# A helical minibinder against a Longimicrobium DUF4136 protein

The starting design is a 64-residue helical minibinder, and modelling finds no reliable way to seat it on its target, a DUF4136 domain-containing protein from Longimicrobium. All structures and effects on binding here are computed, not measured.

Target, possibly a single domain of the protein: MRYLTFAALACLSGCTAMRSTVSVPPDEIRSVVRLHTARGVRDLELTRNTFDRPRFVRMGSDAGLAALPGIYEQLGIPSAQVLNADEQLFGRRYMRARHELGGVRLSRYLNCGSTFVGGPDNYEIVLTVMTVMKPTGGGTAVRTWVDATGRDGAGSGTQPIQCSSTGLLEREIVHRLGGSGTGLASTASRD

Starting design: NEDIDDYIAASKELRDAKENGDTEKLPDLYRATFILEAKVDPDELDEYLEENGAESVAEILAQQ

Here is the predicted structure of the unmutated complex.
């Protein structure tokens, strides 16, 4: 009887632990940017993951760029703007956030590692979110980058910690692009 | 200051890639530049810019 309350019944056998304690290898690909500084060559590692692969949406790139300000605002990222028109790059840089973004806990969007006491929900996050809309056969290839650093809000001189995206924010942007084009009845005539 | 040096170096690489039309490098260079800018203490950057007679990193790069 008491054993029934310990989640021994969790889904098929493989799901019992909620997987919360297992460090799954991230779906991340590291890339390196070579910096030529006055002190010599320095390599900066960037974390990539499968979430930043191009995703196709059936809308024109101009229509997508016009929709992004409203989508970013819905997600709690105001004052985003076109950062480079020739690259069709839109985004917000250096947004300070604490606890949540648009009503969603930051820990849903970001992974700051186990050494970051309290996780991203308890620290000040400096967030940059960018979206590129590249025209491609019959629609647009959409890529979103989410870069974040965590800082101790007390300002005690702790070094910033690089956070990685969980992929949720990127997926939400793509989903809302599809939804803004799909207000179902309103987009049926684009064909 | 190493953070400022890195940020300036990344900004230069980004400018050069734009000027050369090297569009394959741009996404990573934008990310690198923004990550490095976020590490820089704004007051220390302001001091650095003032010491070099500039109002922005773009002016620093133009002096080179």
């Amino acid at each position: 009887m008491r054993y029934l309350t310990f989640a021994a019944l969790a889904c098929l056998s493989g799901c019992t632990a909620m997987r919360s304690t297992v460090s799954v290898p991230p779906d991340e690909i590291r890339s390196v940017v070579r910096l030529h500084t006055a002190r010599g060559v320095r390599d900066l590692e960037l974390t990539r993951n499968t979430f930043d692969r191009p995703r196709f949406v059936r809308m024109g790139s101009d229509a997508g760029l016009a929709a992004l300000p409203g989508i970013y605002e819905q997600l709690g990222i105001p004052s985003a703007q076109v950062l480079n028109a020739d690259e069709q790059l839109f985004g917000r840089r250096y947004m300070r956030a604490r606890h949540e973004l648009g009503g969603v806990r930051l820990s849903r969007y970001l992974n700051c590692g186990s050494t970051f006491v309290g996780g991203p929900d308890n620290y000040e996050i400096v967030l940059t979110v960018m979206t590129v809309m590249k025209p491609t056969g019959g629609g647009t290839a959409v890529r979103t980058w989410v870069d974040a650093t965590g800082r101790d809000g007390a300002g005690s001189g702790t070094q910033p910690i690089q956070c990685s995206s969980t992929g949720l924010l990127e997926r939400e942007i793509v989903h809302r692009l599809g939804g803004s084009g799909t207000g179902l009845a309103s987009t049926a005539s684009r064909d | 200051n190493e953070d400022i040096d890195d940020y300036i170096a990344a900004s230069k690489e980004l400018r050069d890639a734009k000027e050369n039309g090297d569009t394959e490098k741009l996404p990573d260079l934008y990310r690198a530049t923004f990550i490095l800018e976020a590490k820089v203490d704004p007051d220390e950057l302001d001091e650095y810019l003032e010491e070099n007679g500039a109002e922005s990193v773009a002016e620093i790069l133009a002096q080179q």

Each round makes substitutions in the template, the best design so far, and is judged against it.

## The end of helix 1

Problem 1. What do K18E and E19H do together in the binder's first helix?

Solution. The pair is predicted to improve binding greatly, and both substitutions enter the template. The previously unplaced binder now has a defined pose: E18 forms a salt bridge with target R93, and the backbones of E18 and H19 hydrogen-bond to target N84. An acid plausibly suits the arginine better than lysine does, but neither substitution is tested alone.

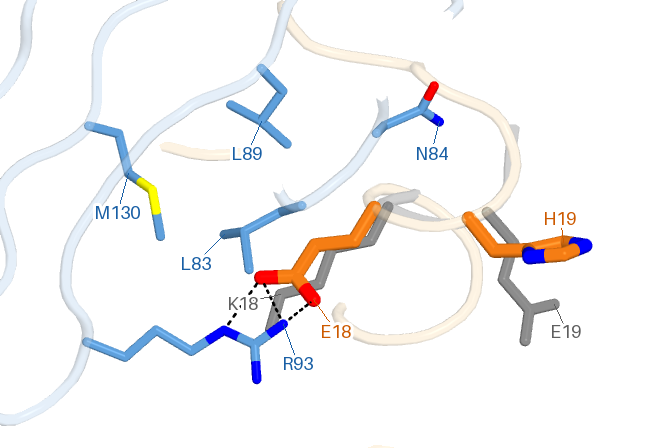
K18E and E19H near target N84 and R93, with the old binder laid onto the new pose, old side chains gray, new ones orange and target residues blue. Each close-up shows one of several predicted models, with close polar atoms joined by dashes; the text follows the consensus of the predictions, so the two can differ.

## Helix 2 and the target's strands and loops

Problem 2. How does F34M, replacing a ring with a flexible chain in helix 2, affect the design?

Solution. This variant is expected to be a stronger binder and becomes the template. F34 lies against target Y94 and D147, whereas M34 keeps Y94 and reaches T149 instead of D147. Methionine may mold to this partly polar surface more easily than a rigid ring.

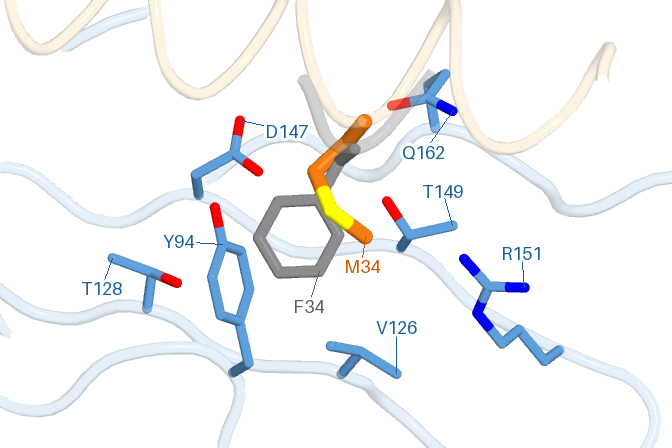
F34M beside target Y94, D147 and T149.

Problem 3. What follows from L26M, an exchange of hydrophobic side chains in helix 2?

Solution. Predicted binding is essentially unchanged, so L26 stays. Both residues rest on target L89 and W145, a nonpolar patch that appears to accept either shape.

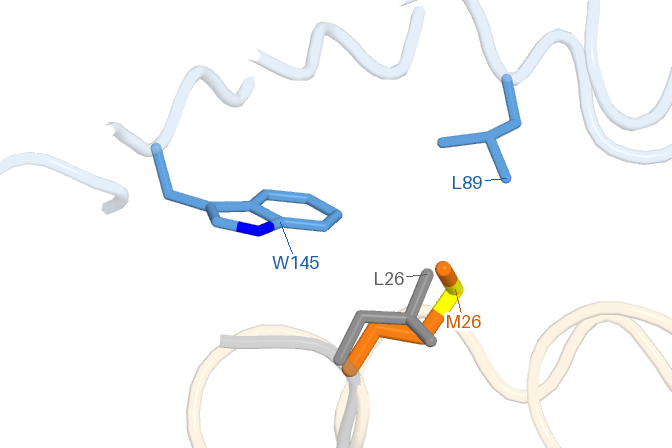
L26M with target L89 and W145.

Problem 4. How does the binder respond to A38F, farther along helix 2?

Solution. A38F is predicted to impair binding severely and is discarded. A38 sits against P160 in a target loop, but with phenylalanine the binder has no dependable placement. There is probably room for a methyl group here and too little for a ring.

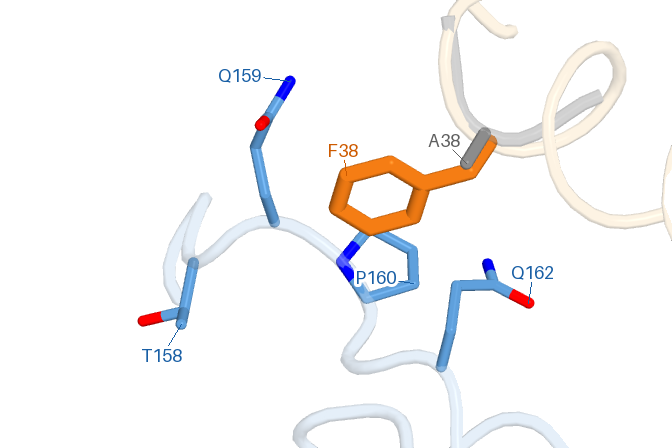
A38F laid onto the template's pose, near target Q159, P160 and Q162.

Problem 5. What happens when L26Q puts an amide on helix 2?

Solution. The variant is expected to be a much weaker binder, and the template stands. Leucine covers target L89 and W145, while the glutamine variant finds no settled pose. Since the similarly sized methionine is tolerated, polarity is the likely problem.

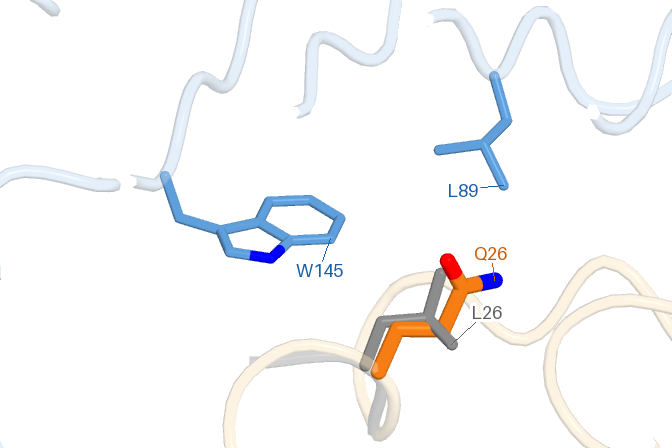
L26Q laid onto the template's pose, beside target L89 and W145.

Problem 6. What is the effect of I35S, which makes a helix 2 residue small and polar?

Solution. The model predicts about the same binding, and I35 is retained. Isoleucine leans on target Q162, which serine only grazes, while the backbone of binder K39 gains a hydrogen bond to target Q159. The new bond may offset the lost packing, or that packing may matter little.

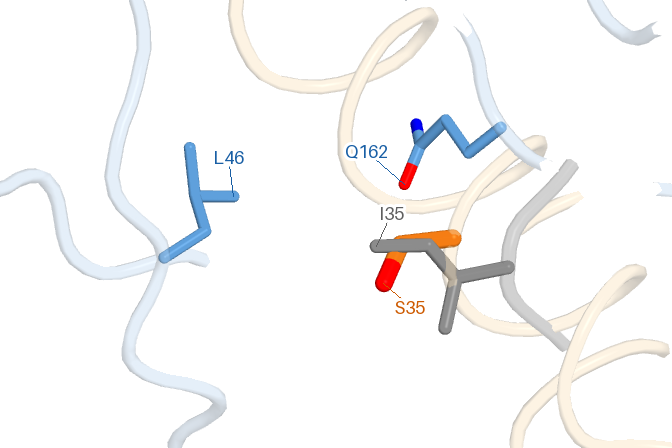
I35S near target L46 and Q162.

Problem 7. How does Y30V, removing an aromatic ring from helix 2, compare with the template?

Solution. Little difference in binding is expected, so Y30 remains. Tyrosine hydrogen-bonds to target R93 and contacts R93, Y94, T128 and M130. Valine keeps T128 and M130, trading the rest for target W145 and D147, and binder R31 loses its packing against target Q162. Nonpolar contact around M130 seems to matter more than the ring or its hydroxyl.

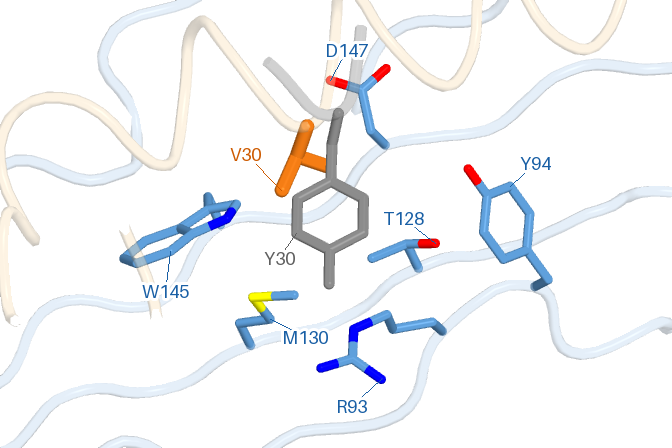
Y30V among target R93, Y94, T128, M130, W145 and D147.

Problem 8. What does P27Y do near the start of helix 2?

Solution. It is predicted to impair binding sharply and is dropped. Proline nestles against target W145, whereas tyrosine leaves the binder without a credible pose. The larger ring may crowd the site, and proline may also help shape the helix's first turn.

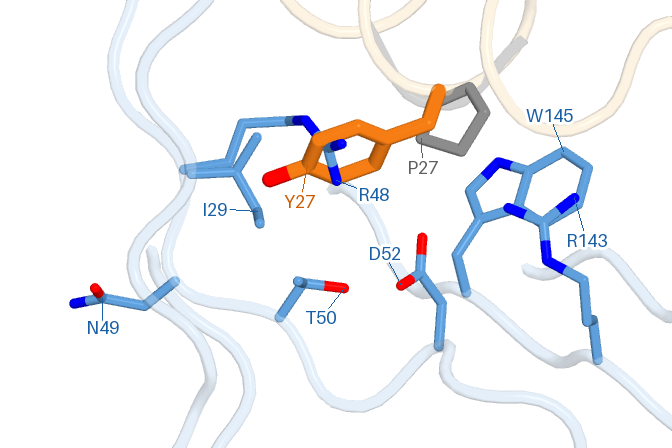
P27Y laid onto the template's pose, near target R48, D52, R143 and W145.

Problem 9. How do the neighboring substitutions Y30H and R31I fare in helix 2?

Solution. A far weaker binder is expected, and neither is kept. In the template, Y30 engages target R93, Y94, T128 and M130. R31 forms a salt bridge with target D147, hydrogen-bonds to the target's C163 backbone and lies along its L46, R48 and Q162. The variant cannot be placed reliably. Isoleucine cannot supply arginine's polar bonds, and histidine is more polar than tyrosine, so either could be responsible.

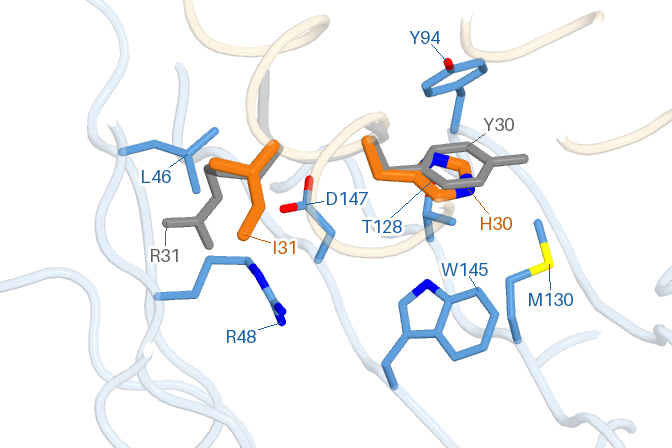
Y30H and R31I laid onto the template's pose, near target L46, R48, M130 and D147.

## Across the faces of both helices

Problem 10. What comes of D6T, which removes a charge early in helix 1?

Solution. Binding is predicted to hold roughly steady, and the template keeps D6. Its salt bridges with target R39 and R42 give way to a threonine hydrogen bond with R42. Meanwhile binder E2 pairs with R42 and binder A10 meets target L35, though Y30 loses its bond to target R93 and R31 its packing on target Q162. The neighboring acid may compensate for the missing aspartate.

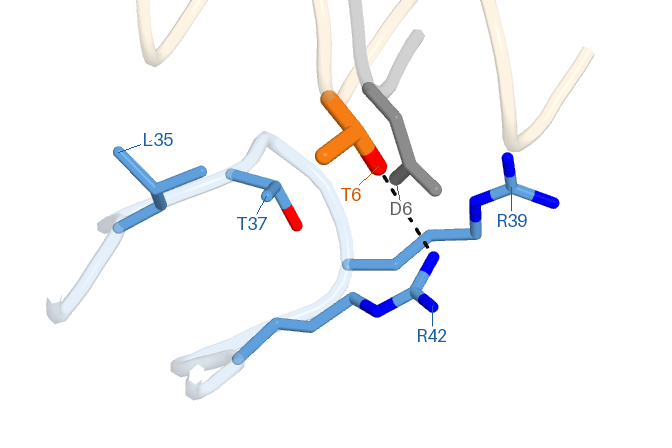
D6T with target L35, T37, R39 and R42.

Problem 11. What results from combining L29I and L36R in helix 2?

Solution. Together they are predicted to impair binding heavily, so both are set aside. Binder L29 brushes target V33 and binder L36 rests on target L44, but the variant has no trustworthy pose. A charge probably suits L44 poorly, and isoleucine's branching may disturb the helix; this round cannot separate the two.

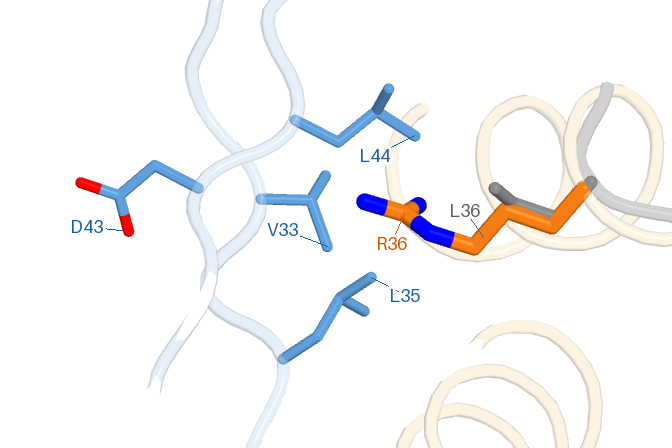
L36R laid onto the template's pose, near target V33, L35 and L44.

Problem 12. How does P27Q, placing a flexible polar chain early in helix 2, perform?

Solution. The variant is expected to bind much more weakly, and P27 stays. Like proline, glutamine touches target W145. It also packs against and hydrogen-bonds to target R48, while binder R31 gains packing on target D147. These added contacts do not explain the loss. Taken with P27Y, it suggests that proline's compactness or rigidity matters.

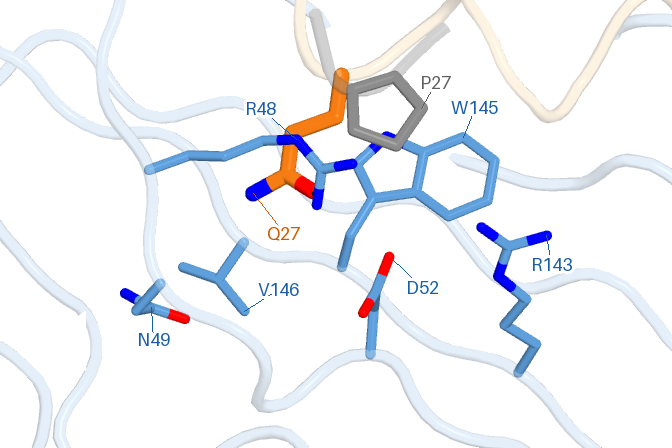
P27Q near target R48, D52, R143 and W145.

Problem 13. What does E13L, swapping an acid for a hydrophobic residue in helix 1, bring about?

Solution. E13L is predicted to improve binding and joins the template. Glutamate's hydrogen bond to target H36 is replaced by light leucine contact with target V33, R34 and L35, and binder L29 now packs against V33. Binder Y30 loses its bond to target R93, and R31 its packing on target Q162. Leucine may better suit this partly nonpolar strand, though such faint contacts leave the reason uncertain.

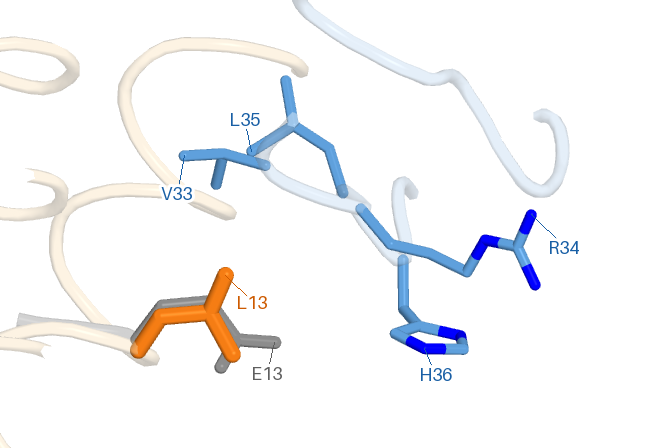
E13L along target V33, R34, L35 and H36.

Problem 14. What happens with A10G and E18Q together in helix 1?

Solution. Predicted binding is greatly impaired, and the template is unchanged. A10 just reaches target L35, and E18 links to target N84 and R93, but the variant lacks a convincing pose. Glutamine cannot form the salt bridge with R93, and glycine tends to loosen helices, so either or both may contribute.

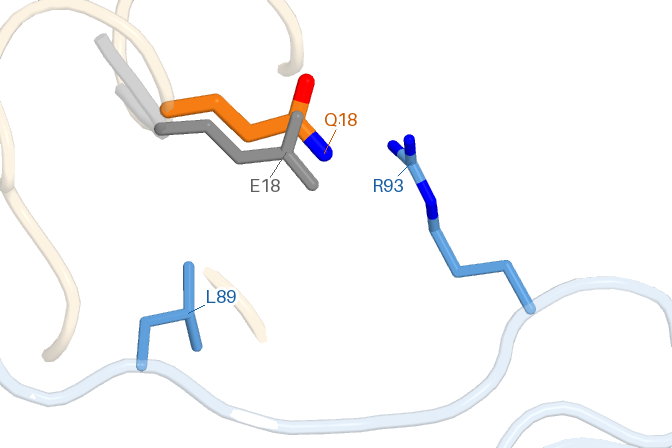
E18Q laid onto the template's pose, beside target L89 and R93.

Problem 15. How do Y30E and L36M act together in helix 2?

Solution. This is expected to be a far weaker binder, so neither carries forward. Y30 contacts target R93, T128, M130 and W145, and L36 contacts target L44, while the variant has no well-defined placement. Glutamate on a largely nonpolar patch near target D147 is the likelier cause, but L36M is not tested alone.

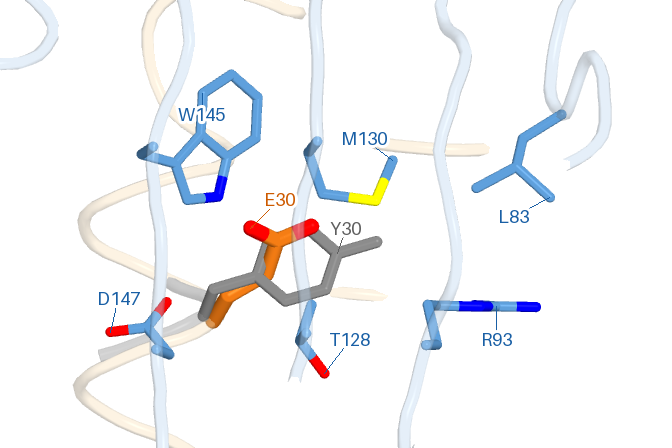
Y30E laid onto the template's pose, among target R93, T128, M130, W145 and D147.

## What this target wants from a binder

The best design comes from round 13 and carries E13L, K18E, E19H and F34M. It has a confidently modelled interface and is expected to be a far stronger binder than the start.

Final design: NEDIDDYIAASKLLRDAEHNGDTEKLPDLYRATMILEAKVDPDELDEYLEENGAESVAEILAQQ

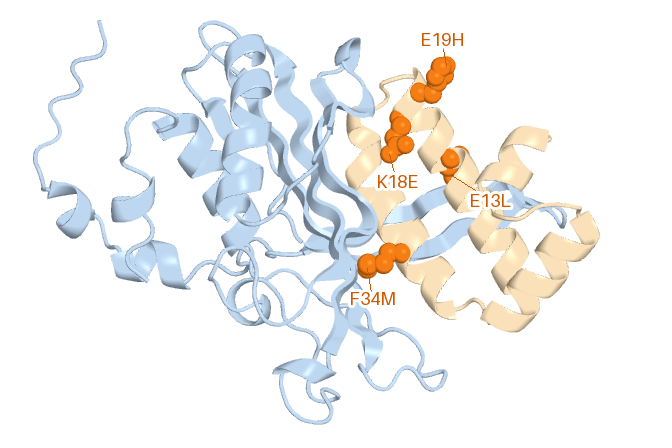
The final complex, with the target pale blue, the binder pale orange and side chains that differ from the start as orange spheres.

The predictions favor a largely nonpolar helix 2 face laid across the target's strands. Binder position 26 suits leucine or methionine against target L89 and W145, with proline at 27. Position 30 accepts tyrosine or valine over target T128 and M130, and 34 prefers methionine to phenylalanine near target T149. Binder L36 covers target L44, and a small alanine at 38 fits target P160. Position 35 tolerates serine, and on helix 1, leucine is favored over glutamate at 13.

Complementary charges surround this face in the model, although most are not tested singly. Binder E18 pairs with target R93, R31 with target D147, E24 with target R143 and D28 with target R48. Binder D5 and D6 meet target R39 and R42, with threonine also tolerated at 6.

The predictions argue against glutamine at 26, replacing P27, and a bulky ring at 38. On evidence from paired substitutions only, they also discourage histidine or glutamate at 30, glycine at 10, altering L29 or L36, and removing the charge of E18 or R31.